# Side-chain substitutions in a minibinder against UreE

Our target is the bacterial urease accessory protein UreE.

Target sequence: MKHATAVALSGTWPLAEQVDTITLIFDDRYRRRLRLLGDSGTDFLLDLPEPRVLREGDGLVLEEGGYVMVRAADEPLVEIRAADPALLVRLAWHLGNRHLPTQIDAGRLLIRDDHVIVDMLKGLGADVRHVSAPFNPEGGAYGQHNHDQRHPHRHGH

Starting binder: GPPFLSDEELRELGSEYIERRLHEFAREAGEENDEEYAKLFAKLKRIARKFIRWALYFQDSERTLRAIEKDEGEDREIMLELYAEYVGRLQ

Modelled complex:
Amino acid sequence: MKHATAVALSGTWPLAEQVDTITLIFDDRYRRRLRLLGDSGTDFLLDLPEPRVLREGDGLVLEEGGYVMVRAADEPLVEIRAADPALLVRLAWHLGNRHLPTQIDAGRLLIRDDHVIVDMLKGLGADVRHVSAPFNPEGGAYGQHNHDQRHPHRHGH
Amino acid sequence: GPPFLSDEELRELGSEYIERRLHEFAREAGEENDEEYAKLFAKLKRIARKFIRWALYFQDSERTLRAIEKDEGEDREIMLELYAEYVGRLQ
Repeated sequence: MKHATAVALSGTWPLAEQVDTITLIFDDRYRRRLRLLGDSGTDFLLDLPEPRVLREGDGLVLEEGGYVMVRAADEPLVEIRAADPALLVRLAWHLGNRHLPTQIDAGRLLIRDDHVIVDMLKGLGADVRHVSAPFNPEGGAYGQHNHDQRHPHRHGH
Repeated sequence: GPPFLSDEELRELGSEYIERRLHEFAREAGEENDEEYAKLFAKLKRIARKFIRWALYFQDSERTLRAIEKDEGEDREIMLELYAEYVGRLQ
């Protein structure tokens, strides 16, 4: 079985050495150790010294050479637009204030579906639409999840 | 003060719930299952955070319950369990 023990940042590794792609939703892109099957069939163990955020375009470095590119899967999201650009900025502020992972694009925001937050946004004047798209929220949205580590109760976790 | 839990108290509630569910899983599995344990942990964290976000937003147990009841599937079921703990601590 092949092993990937390092992550090369997007834009820093040679694309010509890509041997496969792995497509993952947002919730699956904070990992330390996981057996994965690449989109083209590369069976490998991701085994990092510590949990890492896996971003679109990162390369998982195979020990025997080559890279597996990380891609963000399409997933159900909510697209937020506003006719007034100033309103869109205020909507982003409201989302940030509530610690909701938010992707900021030109002219739109993307969040995961949450009917309470969607109702709030509509009440503030947002145009809201359900879409299927890759989710790449702002950097502060990735997990500083102090509970991703093993519990003492379970040996080897 | 008003009959609701602080951010810190809600986080403690969430953490305690998650620990109970993980202990139940470990006991029922009867063996080490690192991948399924990690998947359960991630799911419980996501749902607990959603519950806390709603509870803080509404600061009203009745409104929080109505929002949970509009949700579906496992999210709804887990948040109802968290809600029961939340109501129990409001007294």

None of these binders has been made or tested, so every structure and outcome is a prediction.

## Mutant 1: A38I

The predicted binding call for A38I is a gain over the starting design. Alanine at this spot in the binder's helix 2 makes no lasting contact, whereas the longer isoleucine reaches target R33, probably burying more surface. Binder E35 also comes to lie against target R35, and binder Y37 gains a hydrogen bond to target H151. We carry this mutant forward as the parent, our best design so far.

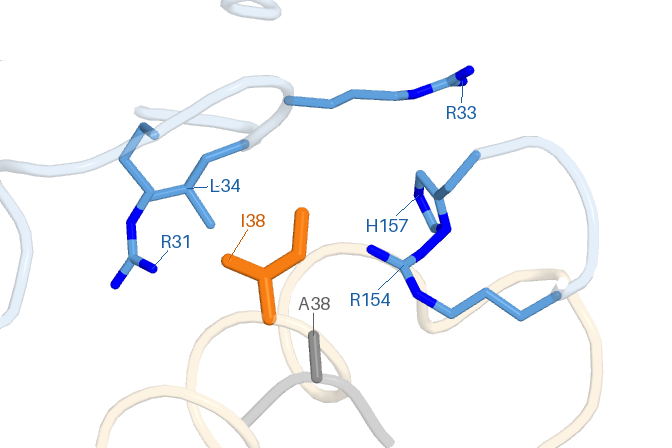
A38I is shown with the old side chain in gray, the new in orange, and target R31, R33, L34, R154 and H157 in blue. Dashes in these pictures mark polar contacts in a single prediction; the discussion ignores those that don't recur across predictions.

## Mutant 2: W54N

Modelling W54N suggests much poorer binding than the parent's. This helix 2 tryptophan lies across target D114, H115 and V116 and hydrogen-bonds to D114. With asparagine, the binder cannot be placed reliably. An amide can still donate a hydrogen bond, but presumably lacks the ring's reach and breadth.

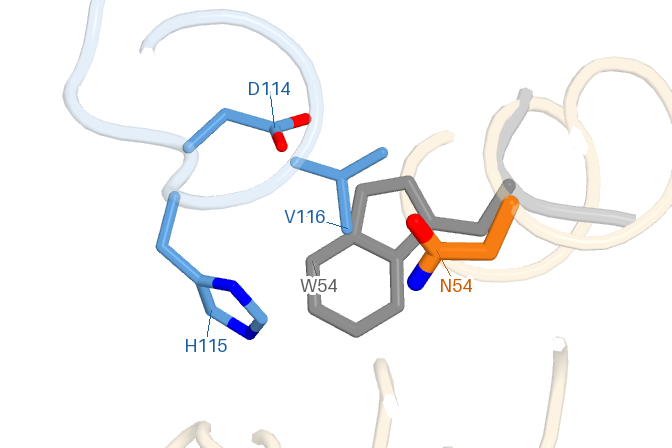
W54N is laid onto the parent's pose beside target D114, H115 and V116.

## Mutant 3: R53E

For binding, R53E is predicted to be strongly detrimental. This neighbouring binder arginine rests on target L100 and forms a salt bridge with target D114. Glutamate would face that aspartate with a like charge, which may explain why no convincing complex emerges.

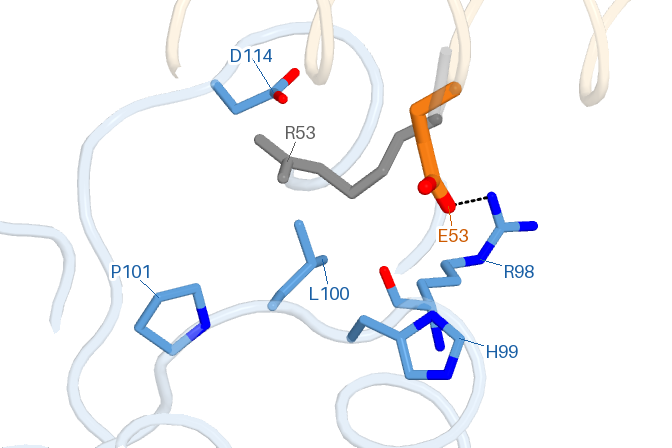
R53E appears with target R98, H99, L100, P101 and D114.

## Mutant 4: L22N

With L22N, in helix 1, computed affinity sinks far below the parent's. The leucine only grazes target H151, so direct contact hardly explains why the mutant has no dependable pose. Perhaps the leucine supports the binder's own helical packing.

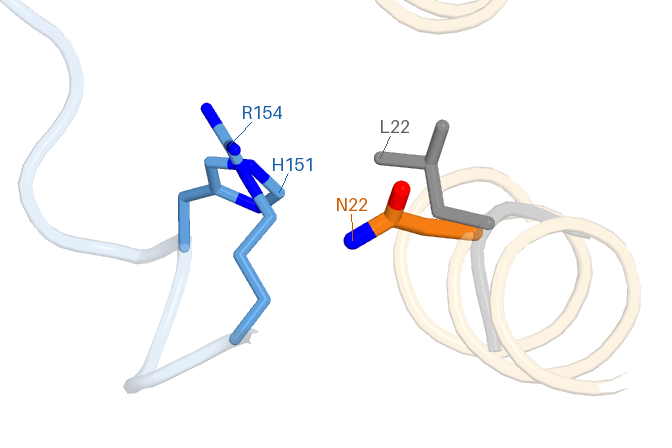
L22N is overlaid on the parent's pose near target H151 and R154.

## Mutant 5: Y57L

The prediction marks Y57L as sharply affinity-reducing. Back on helix 2, the tyrosine covers target V116 and M120; with leucine, the binder's placement becomes uncertain. Being hydrophobic is apparently not enough, and this patch may need the longer, flatter aromatic side chain.

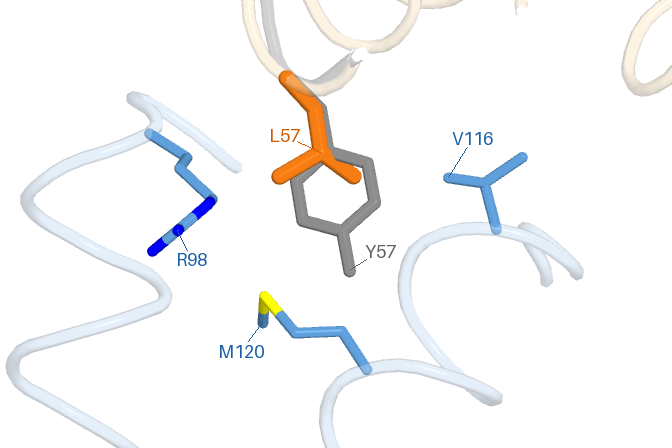
Y57L is set on the parent's pose with target R98, V116 and M120.

## Mutant 6: R49N

The R49N mutant is expected to be a worse binder than the parent. The helix 2 arginine brushes target Q144, while asparagine holds no regular contact, and the binder shifts. Binder E35 exchanges its contacts with target R35 for a salt bridge to target R31, and binder R53 meets target R98. Those gains apparently fail to compensate.

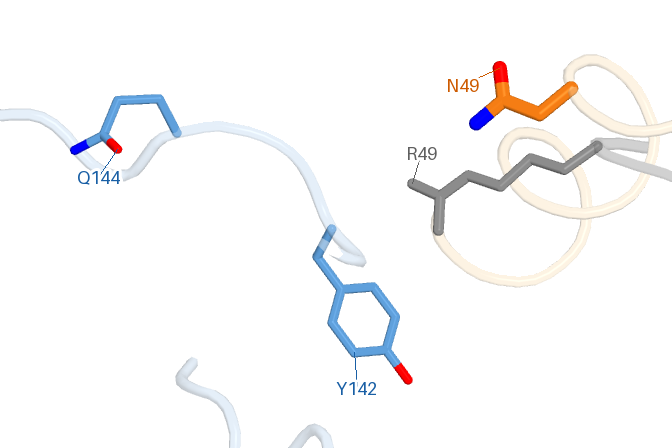
R49N is shown near target Y142 and Q144.

## Mutant 7: F41Y

For F41Y, the computed call is essentially no change. The helix 2 phenylalanine leans on target D148. Tyrosine loses that contact, the pose moves, and the hydrogen bonds from binder E35 and Y37 to the target disappear. The contacts don't tell us why this costs so little. We keep the parent.

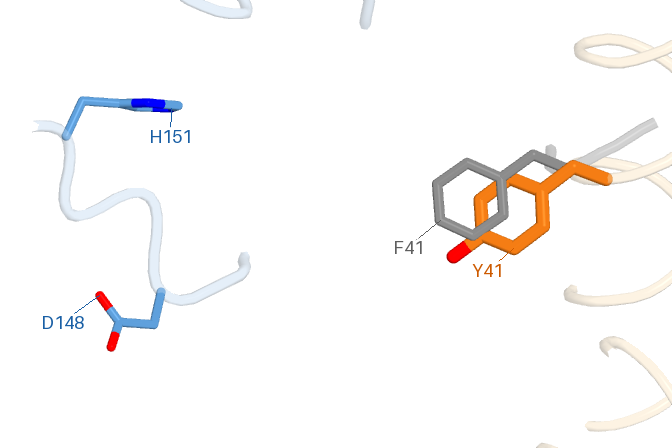
F41Y appears alongside target D148 and H151.

## Mutant 8: K50N

Scoring K50N suggests far poorer binding. The lysine, on helix 2, makes only glancing contact with target D114, yet the mutant has no trustworthy pose. Losing a positive charge near that aspartate could matter, as could asparagine's poor fit to a helix.

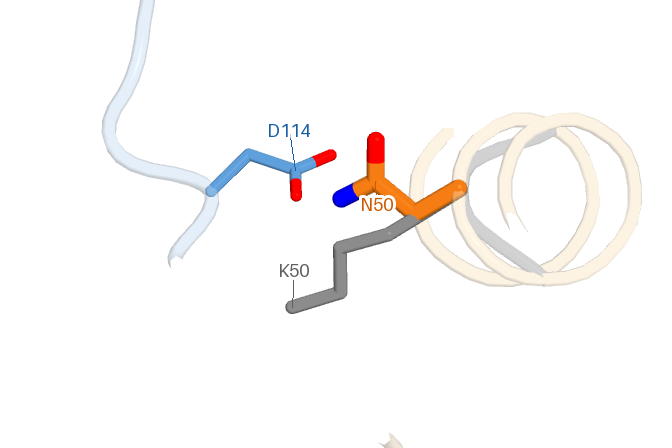
K50N is laid onto the parent's pose next to target D114.

## Mutant 9: A67V

A67V, in helix 3, is highly detrimental to modelled binding. The alanine hydrogen-bonds through its backbone to target H115. Valine has the same backbone but yields no credible complex, so we suspect that its extra bulk obstructs a close approach.

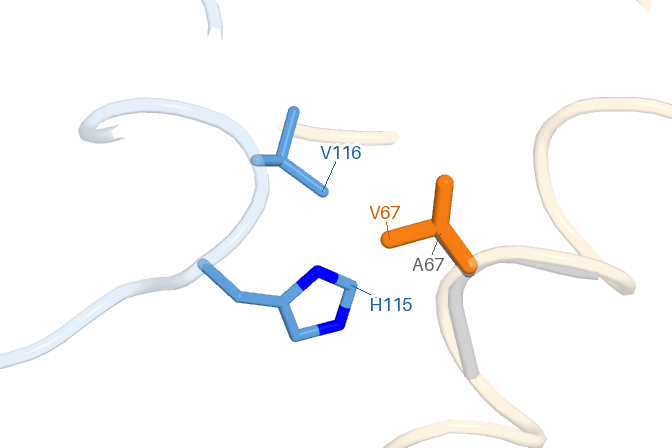
A67V is overlaid on the parent's pose by target H115 and V116.

## Mutant 10: A67Q

The A67Q mutant's predicted affinity falls well below the parent's. Glutamine is polar, flexible and comfortable in helices, yet where alanine meets target H115, we again get no reliable arrangement. What glutamine shares with valine is greater size, the likelier culprit.

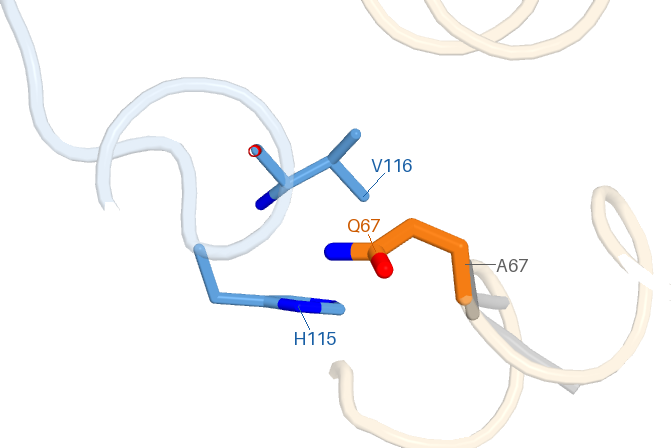
A67Q is set on the parent's pose near target H115 and V116.

## Mutant 11: W54V

We can label W54V strongly affinity-reducing in the prediction. Valine is hydrophobic, but its side chain cannot hydrogen-bond to target D114 and is probably too small to span target D114, H115 and V116 as tryptophan does. The binding mode is left unresolved.

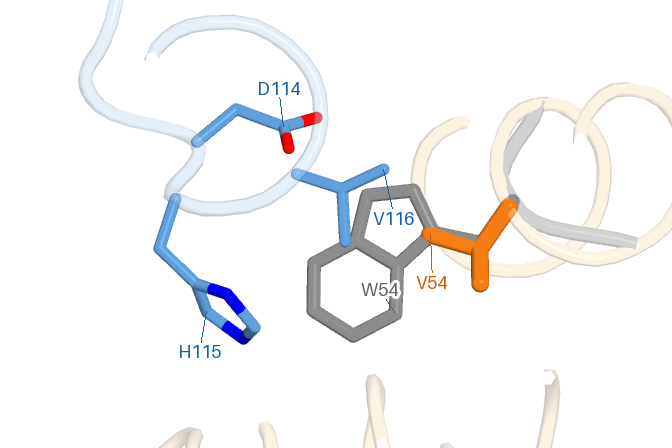
W54V is placed on the parent's pose with target D114, H115 and V116.

## Mutant 12: W54E

The W54E mutant is modelled as a far worse binder than the parent, with no well-defined pose. Glutamate removes the ring and would bring negative charge toward target D114. Since polar, hydrophobic and acidic replacements all fare badly, losing the indole is the simplest shared explanation.

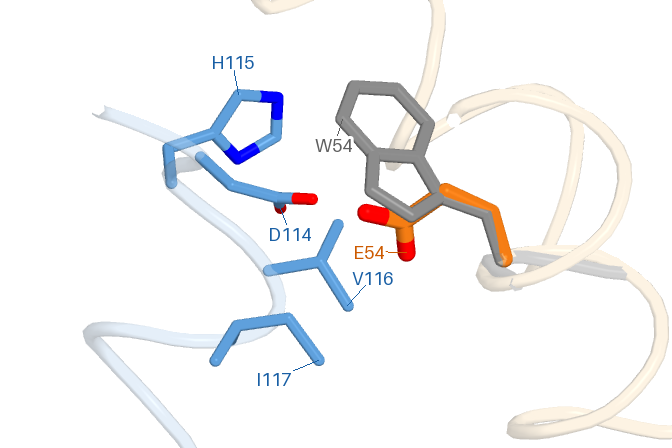
W54E is laid onto the parent's pose beside target D114, H115, V116 and I117.

## Mutant 13: Y37A

The predicted call for Y37A is a large loss. This helix 2 tyrosine both presses against target H151 and hydrogen-bonds to it. Alanine leaves the binder's position in doubt, and because ring and hydroxyl go together, we cannot separate their contributions.

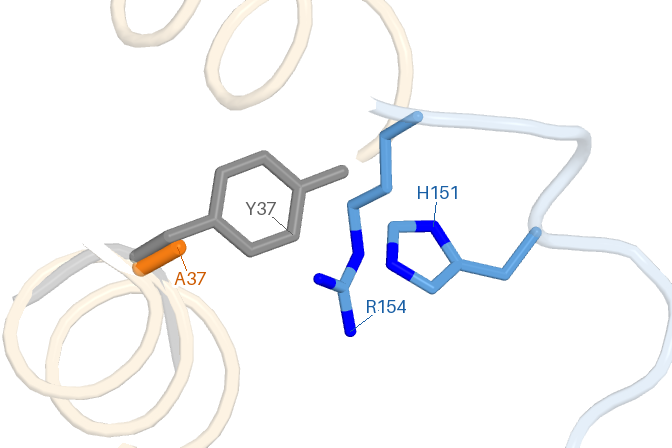
Y37A is overlaid on the parent's pose with target H151 and R154.

## Mutant 14: R49T

The calculation for R49T points to poorer binding. Threonine gives up arginine's faint contact with target Q144, and the pose shifts. Binder E35 lets go of target R35, and binder Y37 loses its hydrogen bond to target H151. Both substitutions here move the binder, so arginine may help indirectly, perhaps by steadying helix 2.

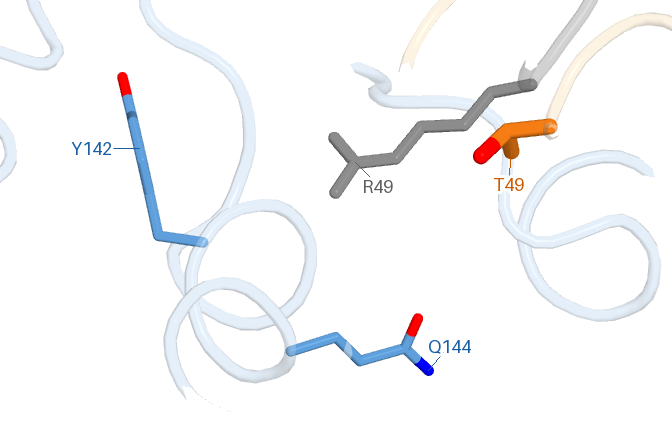
R49T appears with target Y142 and Q144.

## Mutant 15: A67I

A67I is expected to be severely detrimental to binding. The parent's backbone hydrogen bond to target H115 gives way to a complex that cannot be modelled with confidence. Like valine and glutamine, isoleucine seems too big for this spot.

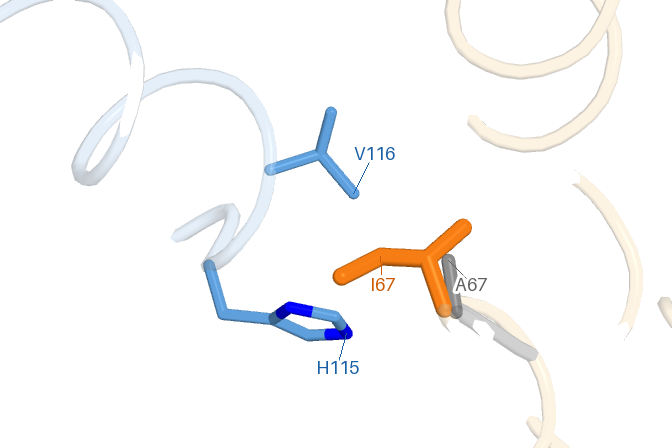
A67I is placed on the parent's pose beside target H115 and V116.

## Mutant 16: F58L

With F58L, modelled affinity drops far beneath the parent's. The helix 2 phenylalanine sits against target V116, as do binder W54 and Y57. Leucine gives no dependable placement, suggesting that the ring's size and shape matter to this aromatic cluster.

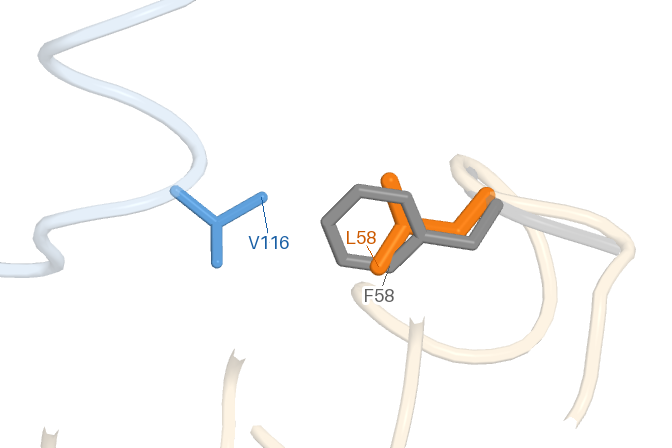
F58L is set on the parent's pose next to target V116.

## Mutant 17: A42V

The prediction marks A42V as strongly affinity-enhancing. Alanine, on helix 2, merely skims target R31; valine nestles against target D27 and Y30, its extra methyl groups plausibly filling a gap.

The pose shifts too. Binder D34 gains a salt bridge to target R32, binder I38 meets target Y30, and binder F41 meets target P152. In exchange, binder E35 loses its contacts with target R35, and binder Y37 its hydrogen bond to target H151. The benefit may therefore come from the whole rearrangement. This mutant, which retains A38I, becomes the parent.

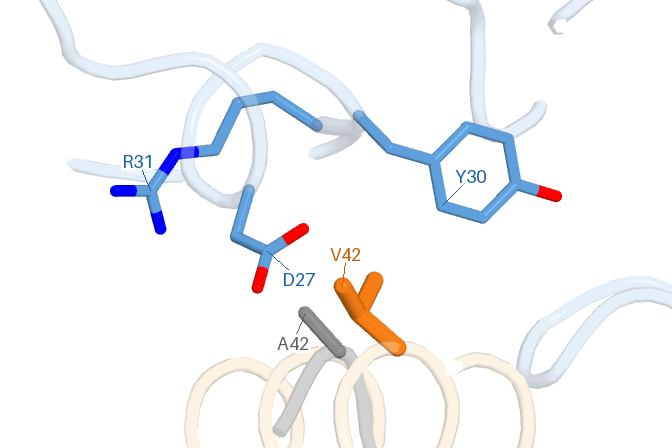
A42V is shown with target D27, Y30 and R31.

## Mutant 18: E35D

The E35D mutant is predicted to be a better binder than its parent. At this helix 2 position, both acids form a salt bridge with target R31 and touch target L34. What changes is that binder K39 now lies against target R31, despite their like charges. The shorter aspartate may allow a snugger fit, though the contacts don't settle it. We keep the substitution.

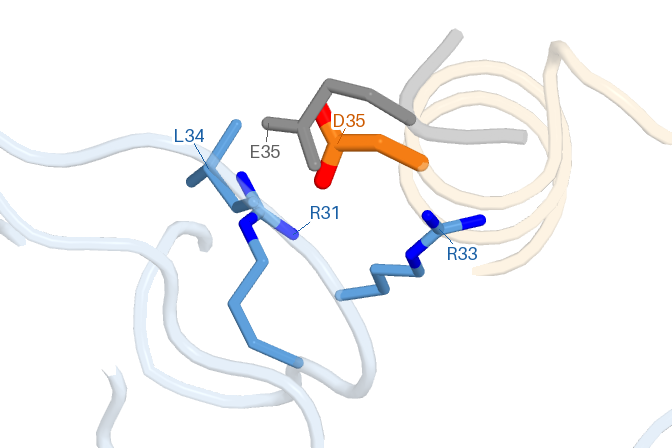
E35D appears beside target R31, R33 and L34.

## What UreE wants from a binder

Our best design combines A38I, A42V and E35D. It is predicted to bind far better than the start, with a confidently modelled interface.

Final sequence: GPPFLSDEELRELGSEYIERRLHEFAREAGEENDDEYIKLFVKLKRIARKFIRWALYFQDSERTLRAIEKDEGEDREIMLELYAEYVGRLQ

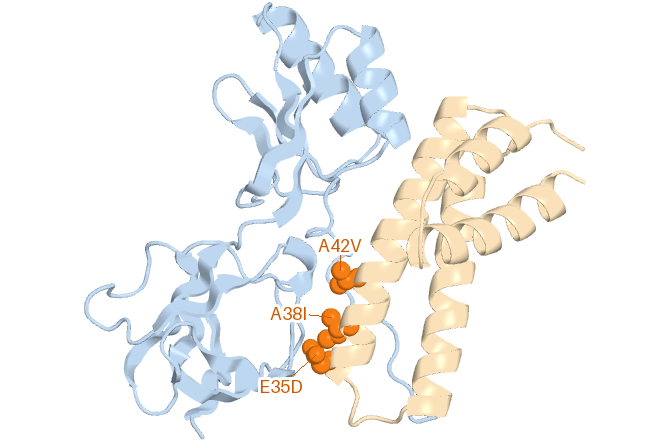
The whole final complex shows the target in pale blue and the binder in pale orange, with the substituted side chains as orange spheres.

So what do the predictions favor? First, aromatic rings at binder W54, Y57 and F58, gathered around target V116, with W54 hydrogen-bonding to target D114. They favor positive side chains near that aspartate, at binder R53 and K50, and a small residue at binder A67, whose backbone meets target H115.

Second, they favor branched hydrophobic side chains at binder I38 and V42, both against target Y30, and a short acid at binder D35 facing target R31. Binder D34 pairs with target R32, although we never vary it. Tyrosine is preferred to alanine at binder position 37, where it finally lies against target H151 and P152 and hydrogen-bonds to the backbone of target H153. Binder position 41 accepts phenylalanine or tyrosine, at least before A42V.

As for what to avoid in the binder, the predictions argue against shrinking the aromatic cluster, reversing the charge of R53 or enlarging A67. They also favor keeping L22, R49 and K50: a side chain that scarcely meets the target can still be costly to replace.